A minibinder for the ORF52 protein of Plutella xylostella granulovirus

The site on the ORF52 protein of Plutella xylostella granulovirus poses a problem of mixed chemistry. Its helices display leucine, isoleucine, valine and methionine among charged and polar side chains, so a partner has to cover hydrocarbon while accommodating groups that are costly to strip of water.

Target sequence: MNYLTSVMEYFSSNRRIEDILIDLTYKVDDLQKSIEGLSYGEPLISPRSSNHSDGSNLGVFVKQRINNNTQLQYVTGNTAAYNTRKQMYEEINMDKIYDDKDPEPNLKKLKINEQLIRNGCELCTISDNSLIVNCDCDKVVRIIGEVLKE

Starting binder sequence: SLIKLAKDTIKQLEESTDIREKLDFANILIQTLKFLFVENNASEKLLKRLAKLTDKYAEYVKHPKDPEKFFKDFIKDAKKLLKDFEKEAAANQ

Predicted structure:
Amino acid sequence: MNYLTSVMEYFSSNRRIEDILIDLTYKVDDLQKSIEGLSYGEPLISPRSSNHSDGSNLGVFVKQRINNNTQLQYVTGNTAAYNTRKQMYEEINMDKIYDDKDPEPNLKKLKINEQLIRNGCELCTISDNSLIVNCDCDKVVRIIGEVLKE
Amino acid sequence: SLIKLAKDTIKQLEESTDIREKLDFANILIQTLKFLFVENNASEKLLKRLAKLTDKYAEYVKHPKDPEKFFKDFIKDAKKLLKDFEKEAAANQ
């Protein structure tokens, strides 16, 4: 009884932790999208204000996962938050395959997703910027590279 | 390291004067703490506290009210959570 009870408690605890993490990941990524739609009151920039350093950005990160899956993570945003998000994904050892200014990052995300599907990859969307791709990482990187060259 | 990034993000959150930027850094901080806790097998108690902090953040985003109090409380809770994680990690080393 002690052995069986210990095994059942271990799996039960692991399942609760996994459920918490899945819910947390979804919520945090969904809230990032919601924040992009909010208009909180920073005073409007003066007409003479320089806007040189605050362009839109797109980062694309990948990591090989088990069962021939690839973790695909997009990073968007203005320069300050964008740089901090990039550091976050670098700290968890994801491979950065694209990092540049992009006036329409959401369009490029859609083009990448479409091209992955056209090449037979299945996409499991966790959030707008976080996906699991049912293709090996080398194939995913190759396909993304073709889109980014254009 | 993720600990250094979390501490740096808290400082950025404290120093920012733009609510939109503060919301971005708060989001990053929660995500950084999630990765830190997962990589170090943090206890269920710590994960539940992070989830609760995330719920308070979600409520603020949906019904913005009193941003100065919200961010003051959020930063306080995030600092305590990180400190308690560091204590737990040291005890389990």

The binder's first helix lies against the target from Thr84 to Ile92, and its third follows the stretch from Arg16 to Ile35. Its second helix touches both surfaces. Each round makes one mutation in the incumbent, the best design so far, and is judged against it. All structures and outcomes are computed: a prediction, not an assay, settles each comparison.

1. E44R reverses a charge in the binder's third helix, where Glu44 rests against target Arg16 and forms a salt bridge with it. The variant shows essentially unchanged predicted binding, and the starting design remains the incumbent. Arg44 gives up the salt bridge and hydrogen-bonds to the backbone of target Ser13. Either the new bond compensates, or the original ion pair contributes little.

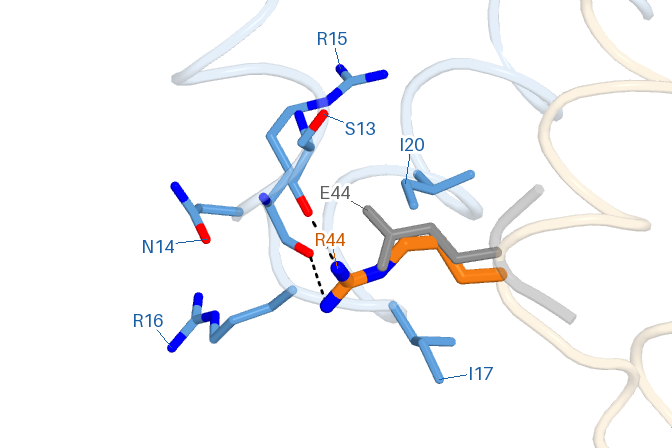
E44R with target Ser13, Arg16, Ile17 and Ile20, showing the old side chain in gray, the new one in orange and target residues in blue. In every panel, a dashed line is a polar contact in that particular model; a bond that most other predictions lack is treated as absent in the text.

2. F25L removes an aromatic ring from the second helix, where it covers target Ala80 and Thr84. Predicted affinity, with the incumbent as reference, decreases sharply, and Phe25 stays. The variant cannot be placed reliably on the target, so its contacts are unknown. A broad ring may cover these small side chains in a way that branched leucine cannot.

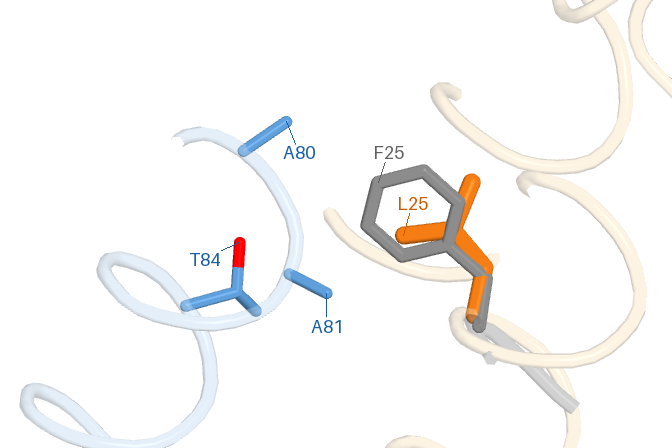
F25L beside target Ala80, Ala81 and Thr84.

3. L2T puts a short, polar side chain in the first helix, in place of a leucine that lies against target Glu91 and Ile92. In the prediction, the mutation seems to hurt binding severely, and it is dropped. Thr2 only grazes Glu91 and no longer meets Ile92, which suggests that threonine lacks the nonpolar reach needed here.

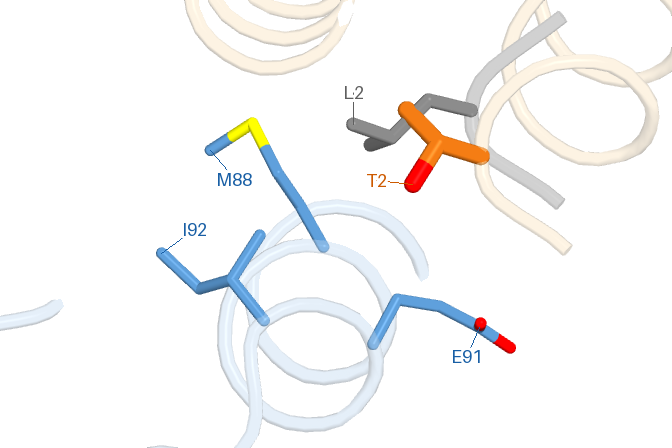
L2T beside target Met88, Glu91 and Ile92.

4. D18E lengthens an acidic side chain in the loop before the second helix, where Asp18 sits close to the like charge of target Glu42. Introducing it is predicted to raise binding, and the variant becomes the incumbent. Glu18 makes no persistent contact with the target, while binder Glu44 gains packing against target Ile17. The extra methylene probably lets the carboxylate move away from Glu42, easing a repulsion.

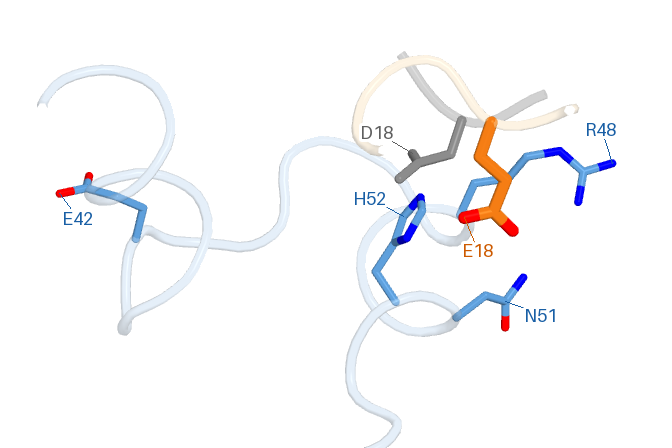
D18E with target Glu42, Arg48, Asn51 and His52.

5. F35Y adds a hydroxyl to a second-helix ring that nestles against target Met88, Tyr89 and Ile92. Following the mutation, the modelled complex shows impaired binding, so Phe35 is retained. Tyr35 touches the same residues, and the contacts alone do not explain the loss. One possibility is that the hydroxyl sheds water without finding a hydrogen-bond partner.

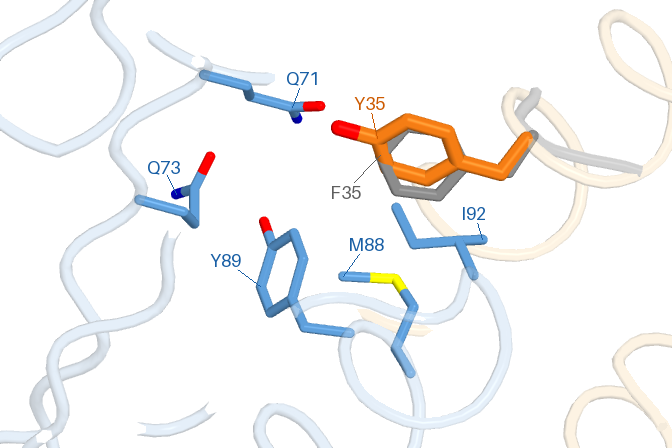
F35Y with target Gln71, Gln73, Met88, Tyr89 and Ile92.

6. L5E places a carboxylate in the first helix, where Leu5 leans on target Gln87 and Met88. The variant shows greatly reduced predicted binding and is set aside. No dependable arrangement of the complex emerges. The likely difficulty is the cost of pressing a charge against methionine, perhaps compounded by nearby target Glu91.

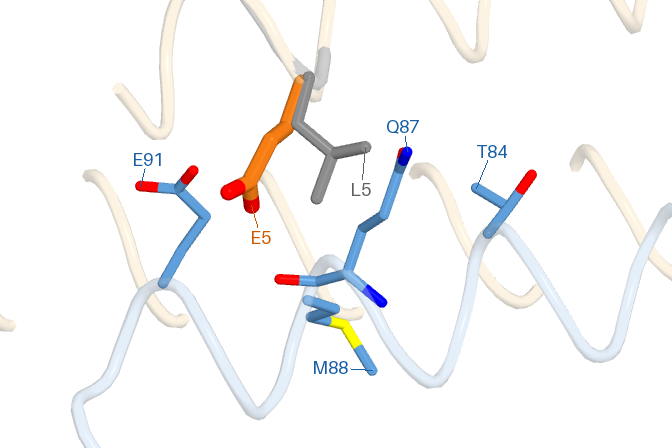
L5E, laid onto the incumbent's pose, with target Thr84, Gln87, Met88 and Glu91.

7. K34P puts proline into the second helix, replacing a lysine that contacts target Leu24. Computed affinity falls far below that of the incumbent, which stands. Pro34 still touches Leu24, but the binder shifts. Its Phe35 leaves target Tyr89 and meets Leu21, its Glu44 parts from target Arg16, and its Gln31 and Val38 pick up target Arg85 and Ile17, respectively. Proline lacks the amide hydrogen that a helix uses, so a distorted backbone plausibly underlies the rearrangement.

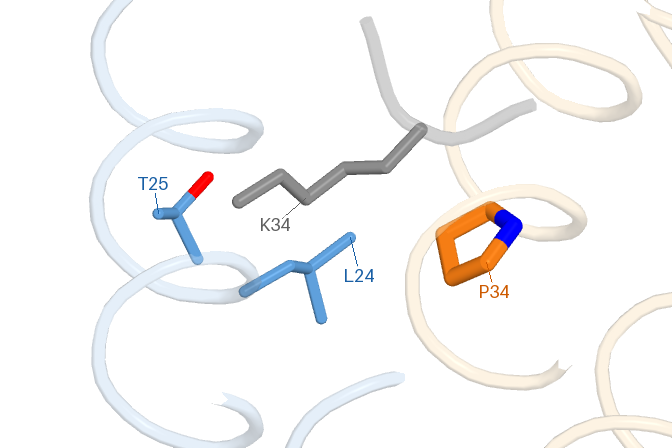
K34P beside target Leu24 and Thr25.

8. A58Q enlarges a third-helix residue whose methyl group touches target Leu31. The mutation seems neutral for predicted binding and is not carried forward. Gln58 keeps the contact with Leu31, and binder Lys34 gains packing against target Thr25. There appears to be room for a longer side chain, but little reward for it.

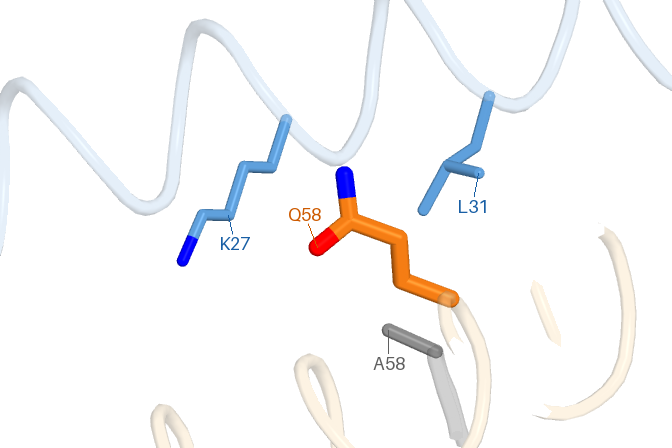
A58Q beside target Lys27 and Leu31.

9. I30Y substitutes an aromatic ring for a second-helix isoleucine that rests on target Val28. Introducing it is expected to lower binding, and Ile30 stays. Tyr30 reaches target Leu31 as well as Val28, but binder Asn27, Glu44 and Thr54 lose their packing against target Gln32, Arg16 and Leu24, respectively. The ring may act as a wedge, gaining a local contact at the expense of the wider fit.

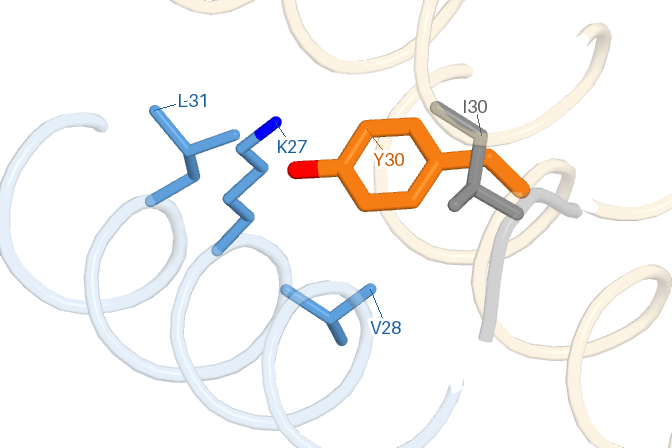
I30Y beside target Lys27, Val28 and Leu31.

10. A58S adds a hydroxyl to the third-helix alanine that meets target Leu31. Following the mutation, the complex shows about the same computed binding, and the incumbent is kept. Ser58 also lies against Leu31. Taken with the glutamine result, this suggests that the contact needs little beyond the beta carbon that all three residues share.

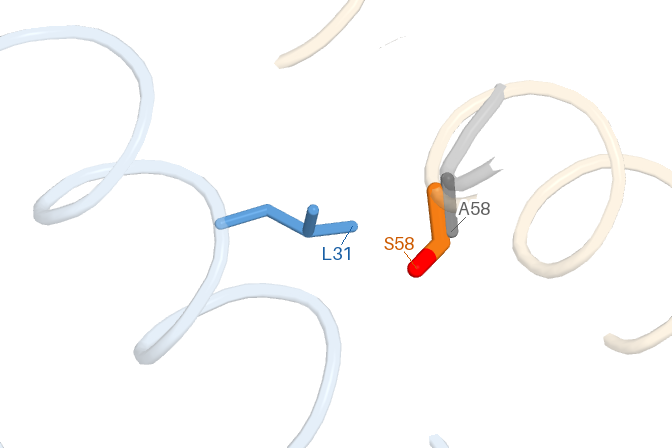
A58S beside target Leu31.

11. R20K exchanges one cation for another early in the second helix, where Arg20 lies along target Ile35 and hydrogen-bonds to its backbone. The variant shows little change in predicted binding, and arginine remains. Lys20 preserves the packing without the hydrogen bond, implying that this bond adds little as long as a long, positive side chain is present.

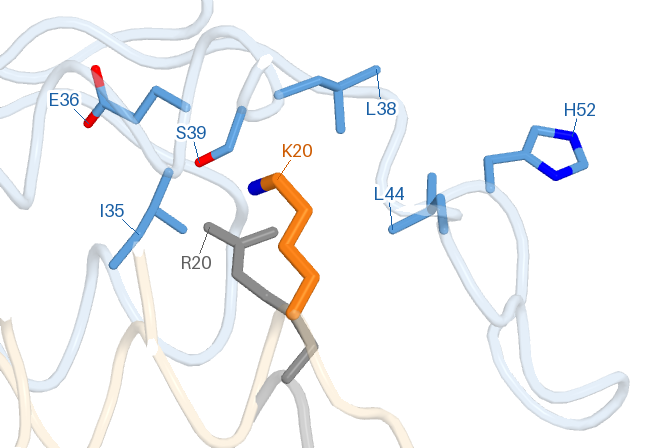
R20K with target Ile35, Glu36, Leu38 and Ser39.

12. Q31E turns an amide into a carboxylate in the second helix, where Gln31 contacts target Val28 and Met88 and hydrogen-bonds to target Gln32 and Tyr89. Predicted affinity decreases relative to the incumbent, and the mutation is discarded. Glu31 keeps the packing and the bond to Tyr89 and gains a salt bridge with target Arg85, but it loses the bond to Gln32 and sits near target Asp29. Binder Glu44 also slips off target Ile17. Repulsion from Asp29 and the cost of desolvating a charge probably outweigh the new ion pair.

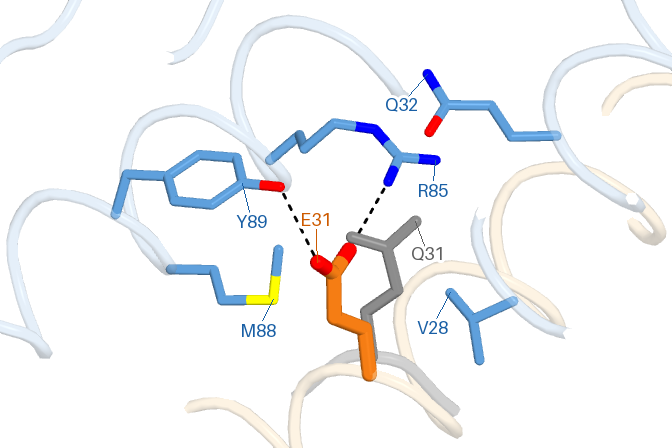
Q31E among target Val28, Gln32, Arg85, Met88 and Tyr89.

13. N27G deletes a second-helix side chain that touches target Gln32 and Ile35 and hydrogen-bonds to target Arg85. As modelled, this seems to hurt binding, so Asn27 is kept. Gly27 has no lasting contact with the target, and binder Gln31 loses its hydrogen bond to target Tyr89. The asparagine may support a shared polar network, although glycine could also loosen the helix.

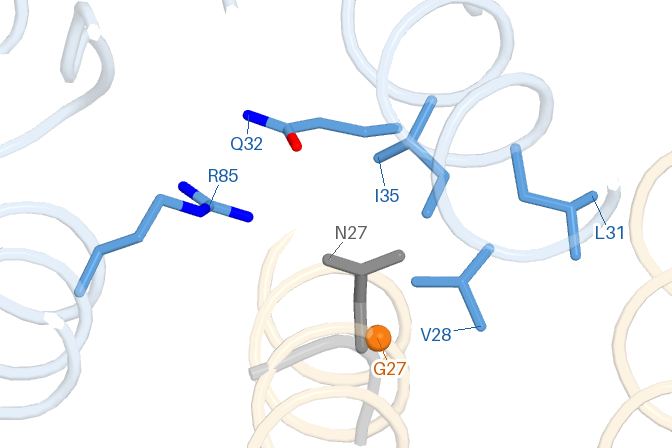
N27G with target Val28, Leu31, Gln32, Ile35 and Arg85.

14. E21N shortens and neutralizes a second-helix residue that only brushes target Ala80. Introducing it is predicted to leave binding intact, and the incumbent does not change. Asn21 forms a hydrogen bond to target Asn78. At the rim of an interface, such a bond may merely replace an equivalent one to water.

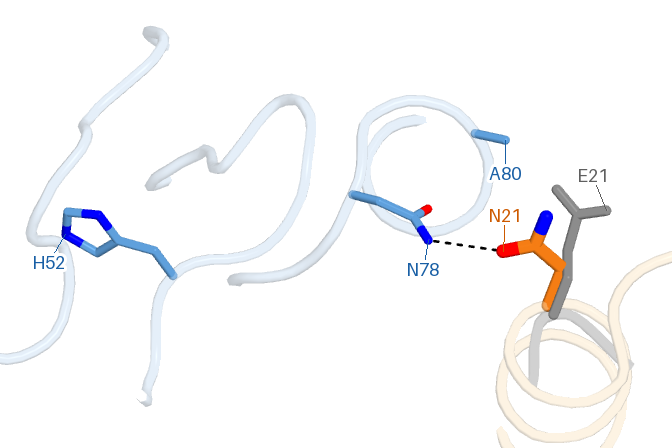
E21N with target His52, Asn78 and Ala80.

15. L2K puts a long, positive side chain in place of the first-helix leucine that covers target Glu91 and Ile92. Following the mutation, the complex shows severely impaired predicted binding, and Leu2 stays. The binder's position is too uncertain to assign contacts. Lysine might in principle pair with Glu91, but this result and that for threonine suggest that leucine's nonpolar bulk is what matters.

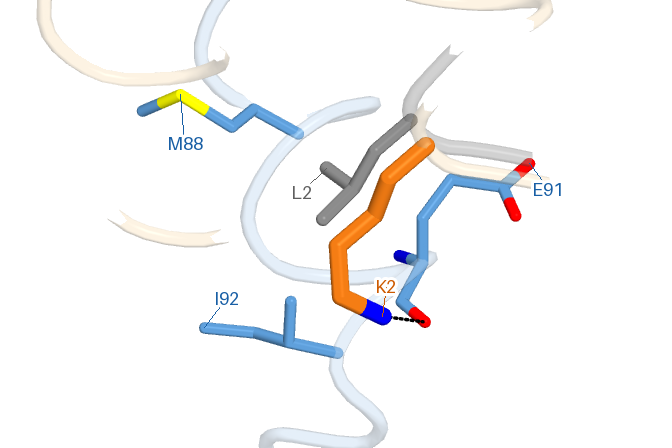
L2K beside target Met88, Glu91 and Ile92.

16. A51I adds branched hydrocarbon to the third helix, where Ala51 scarcely reaches target Ile20 and Leu24. The variant shows improved predicted binding and becomes the incumbent. Ile51 settles against target Ile20, as does binder Leu47, and binder Phe37 now engages target Ile17 and Leu21. Binder Glu44 and Lys48 give up their packing against target Arg16 and Ile20, respectively. Isoleucine probably fills a gap and improves the fit along this nonpolar strip.

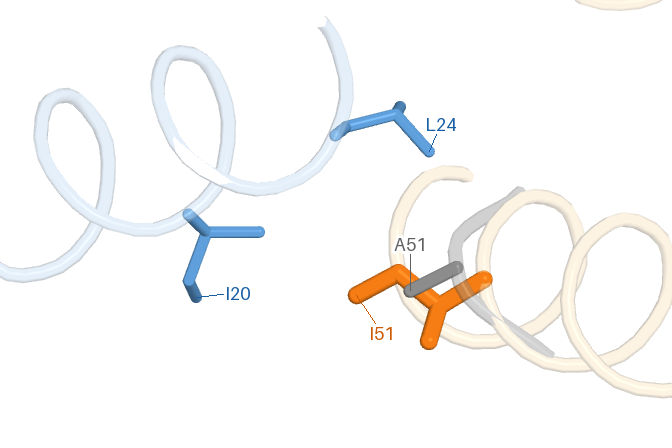
A51I beside target Ile20 and Leu24.

The best design overall carries D18E and A51I. It is predicted to bind far better than the starting design, and its interface is modelled with confidence.

Final binder sequence: SLIKLAKDTIKQLEESTEIREKLDFANILIQTLKFLFVENNASEKLLKRLIKLTDKYAEYVKHPKDPEKFFKDFIKDAKKLLKDFEKEAAANQ

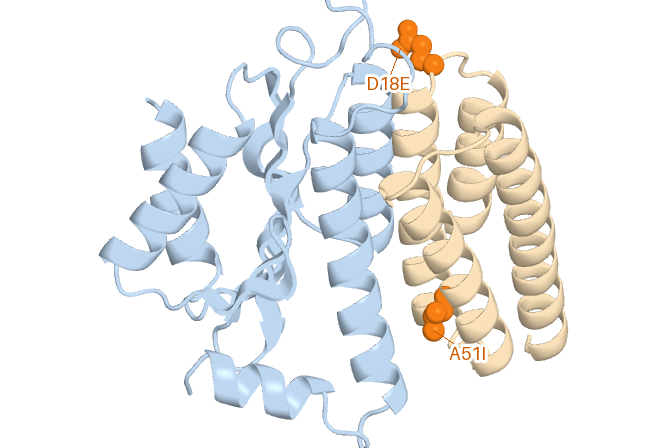
The whole final complex, with the target in pale blue, the binder in pale orange and the side chains introduced by D18E and A51I as orange spheres.

The predictions favor a binder that covers the target's helix from Ala80 to Ile92 with nonpolar side chains of particular shapes. In the binder, that means leucine at position 2 against target Glu91 and Ile92, leucine at 5 against Gln87 and Met88, phenylalanine at 25 over Ala80, and phenylalanine at 35 against Met88, Tyr89 and Ile92. Along the other target helix, they favor isoleucine over alanine at binder position 51, facing target Ile20, and isoleucine over tyrosine at 30, facing target Val28.

At the polar center, the predictions favor neutral amides at binder positions 27 and 31, bonded to target Arg85 and Tyr89. At binder position 18 they prefer glutamate to aspartate, apparently because it can avoid target Glu42. Binder positions 20, 21, 44 and 58 tolerate the substitutions tried, and a new hydrogen bond or salt bridge is no assurance of a gain. What the predictions disfavor in the binder is polarity or charge at 2, an acid at 5 or 31, loss of the ring at 25 or the side chain at 27, aromatic bulk at 30, proline at 34, and a hydroxyl on the ring at 35.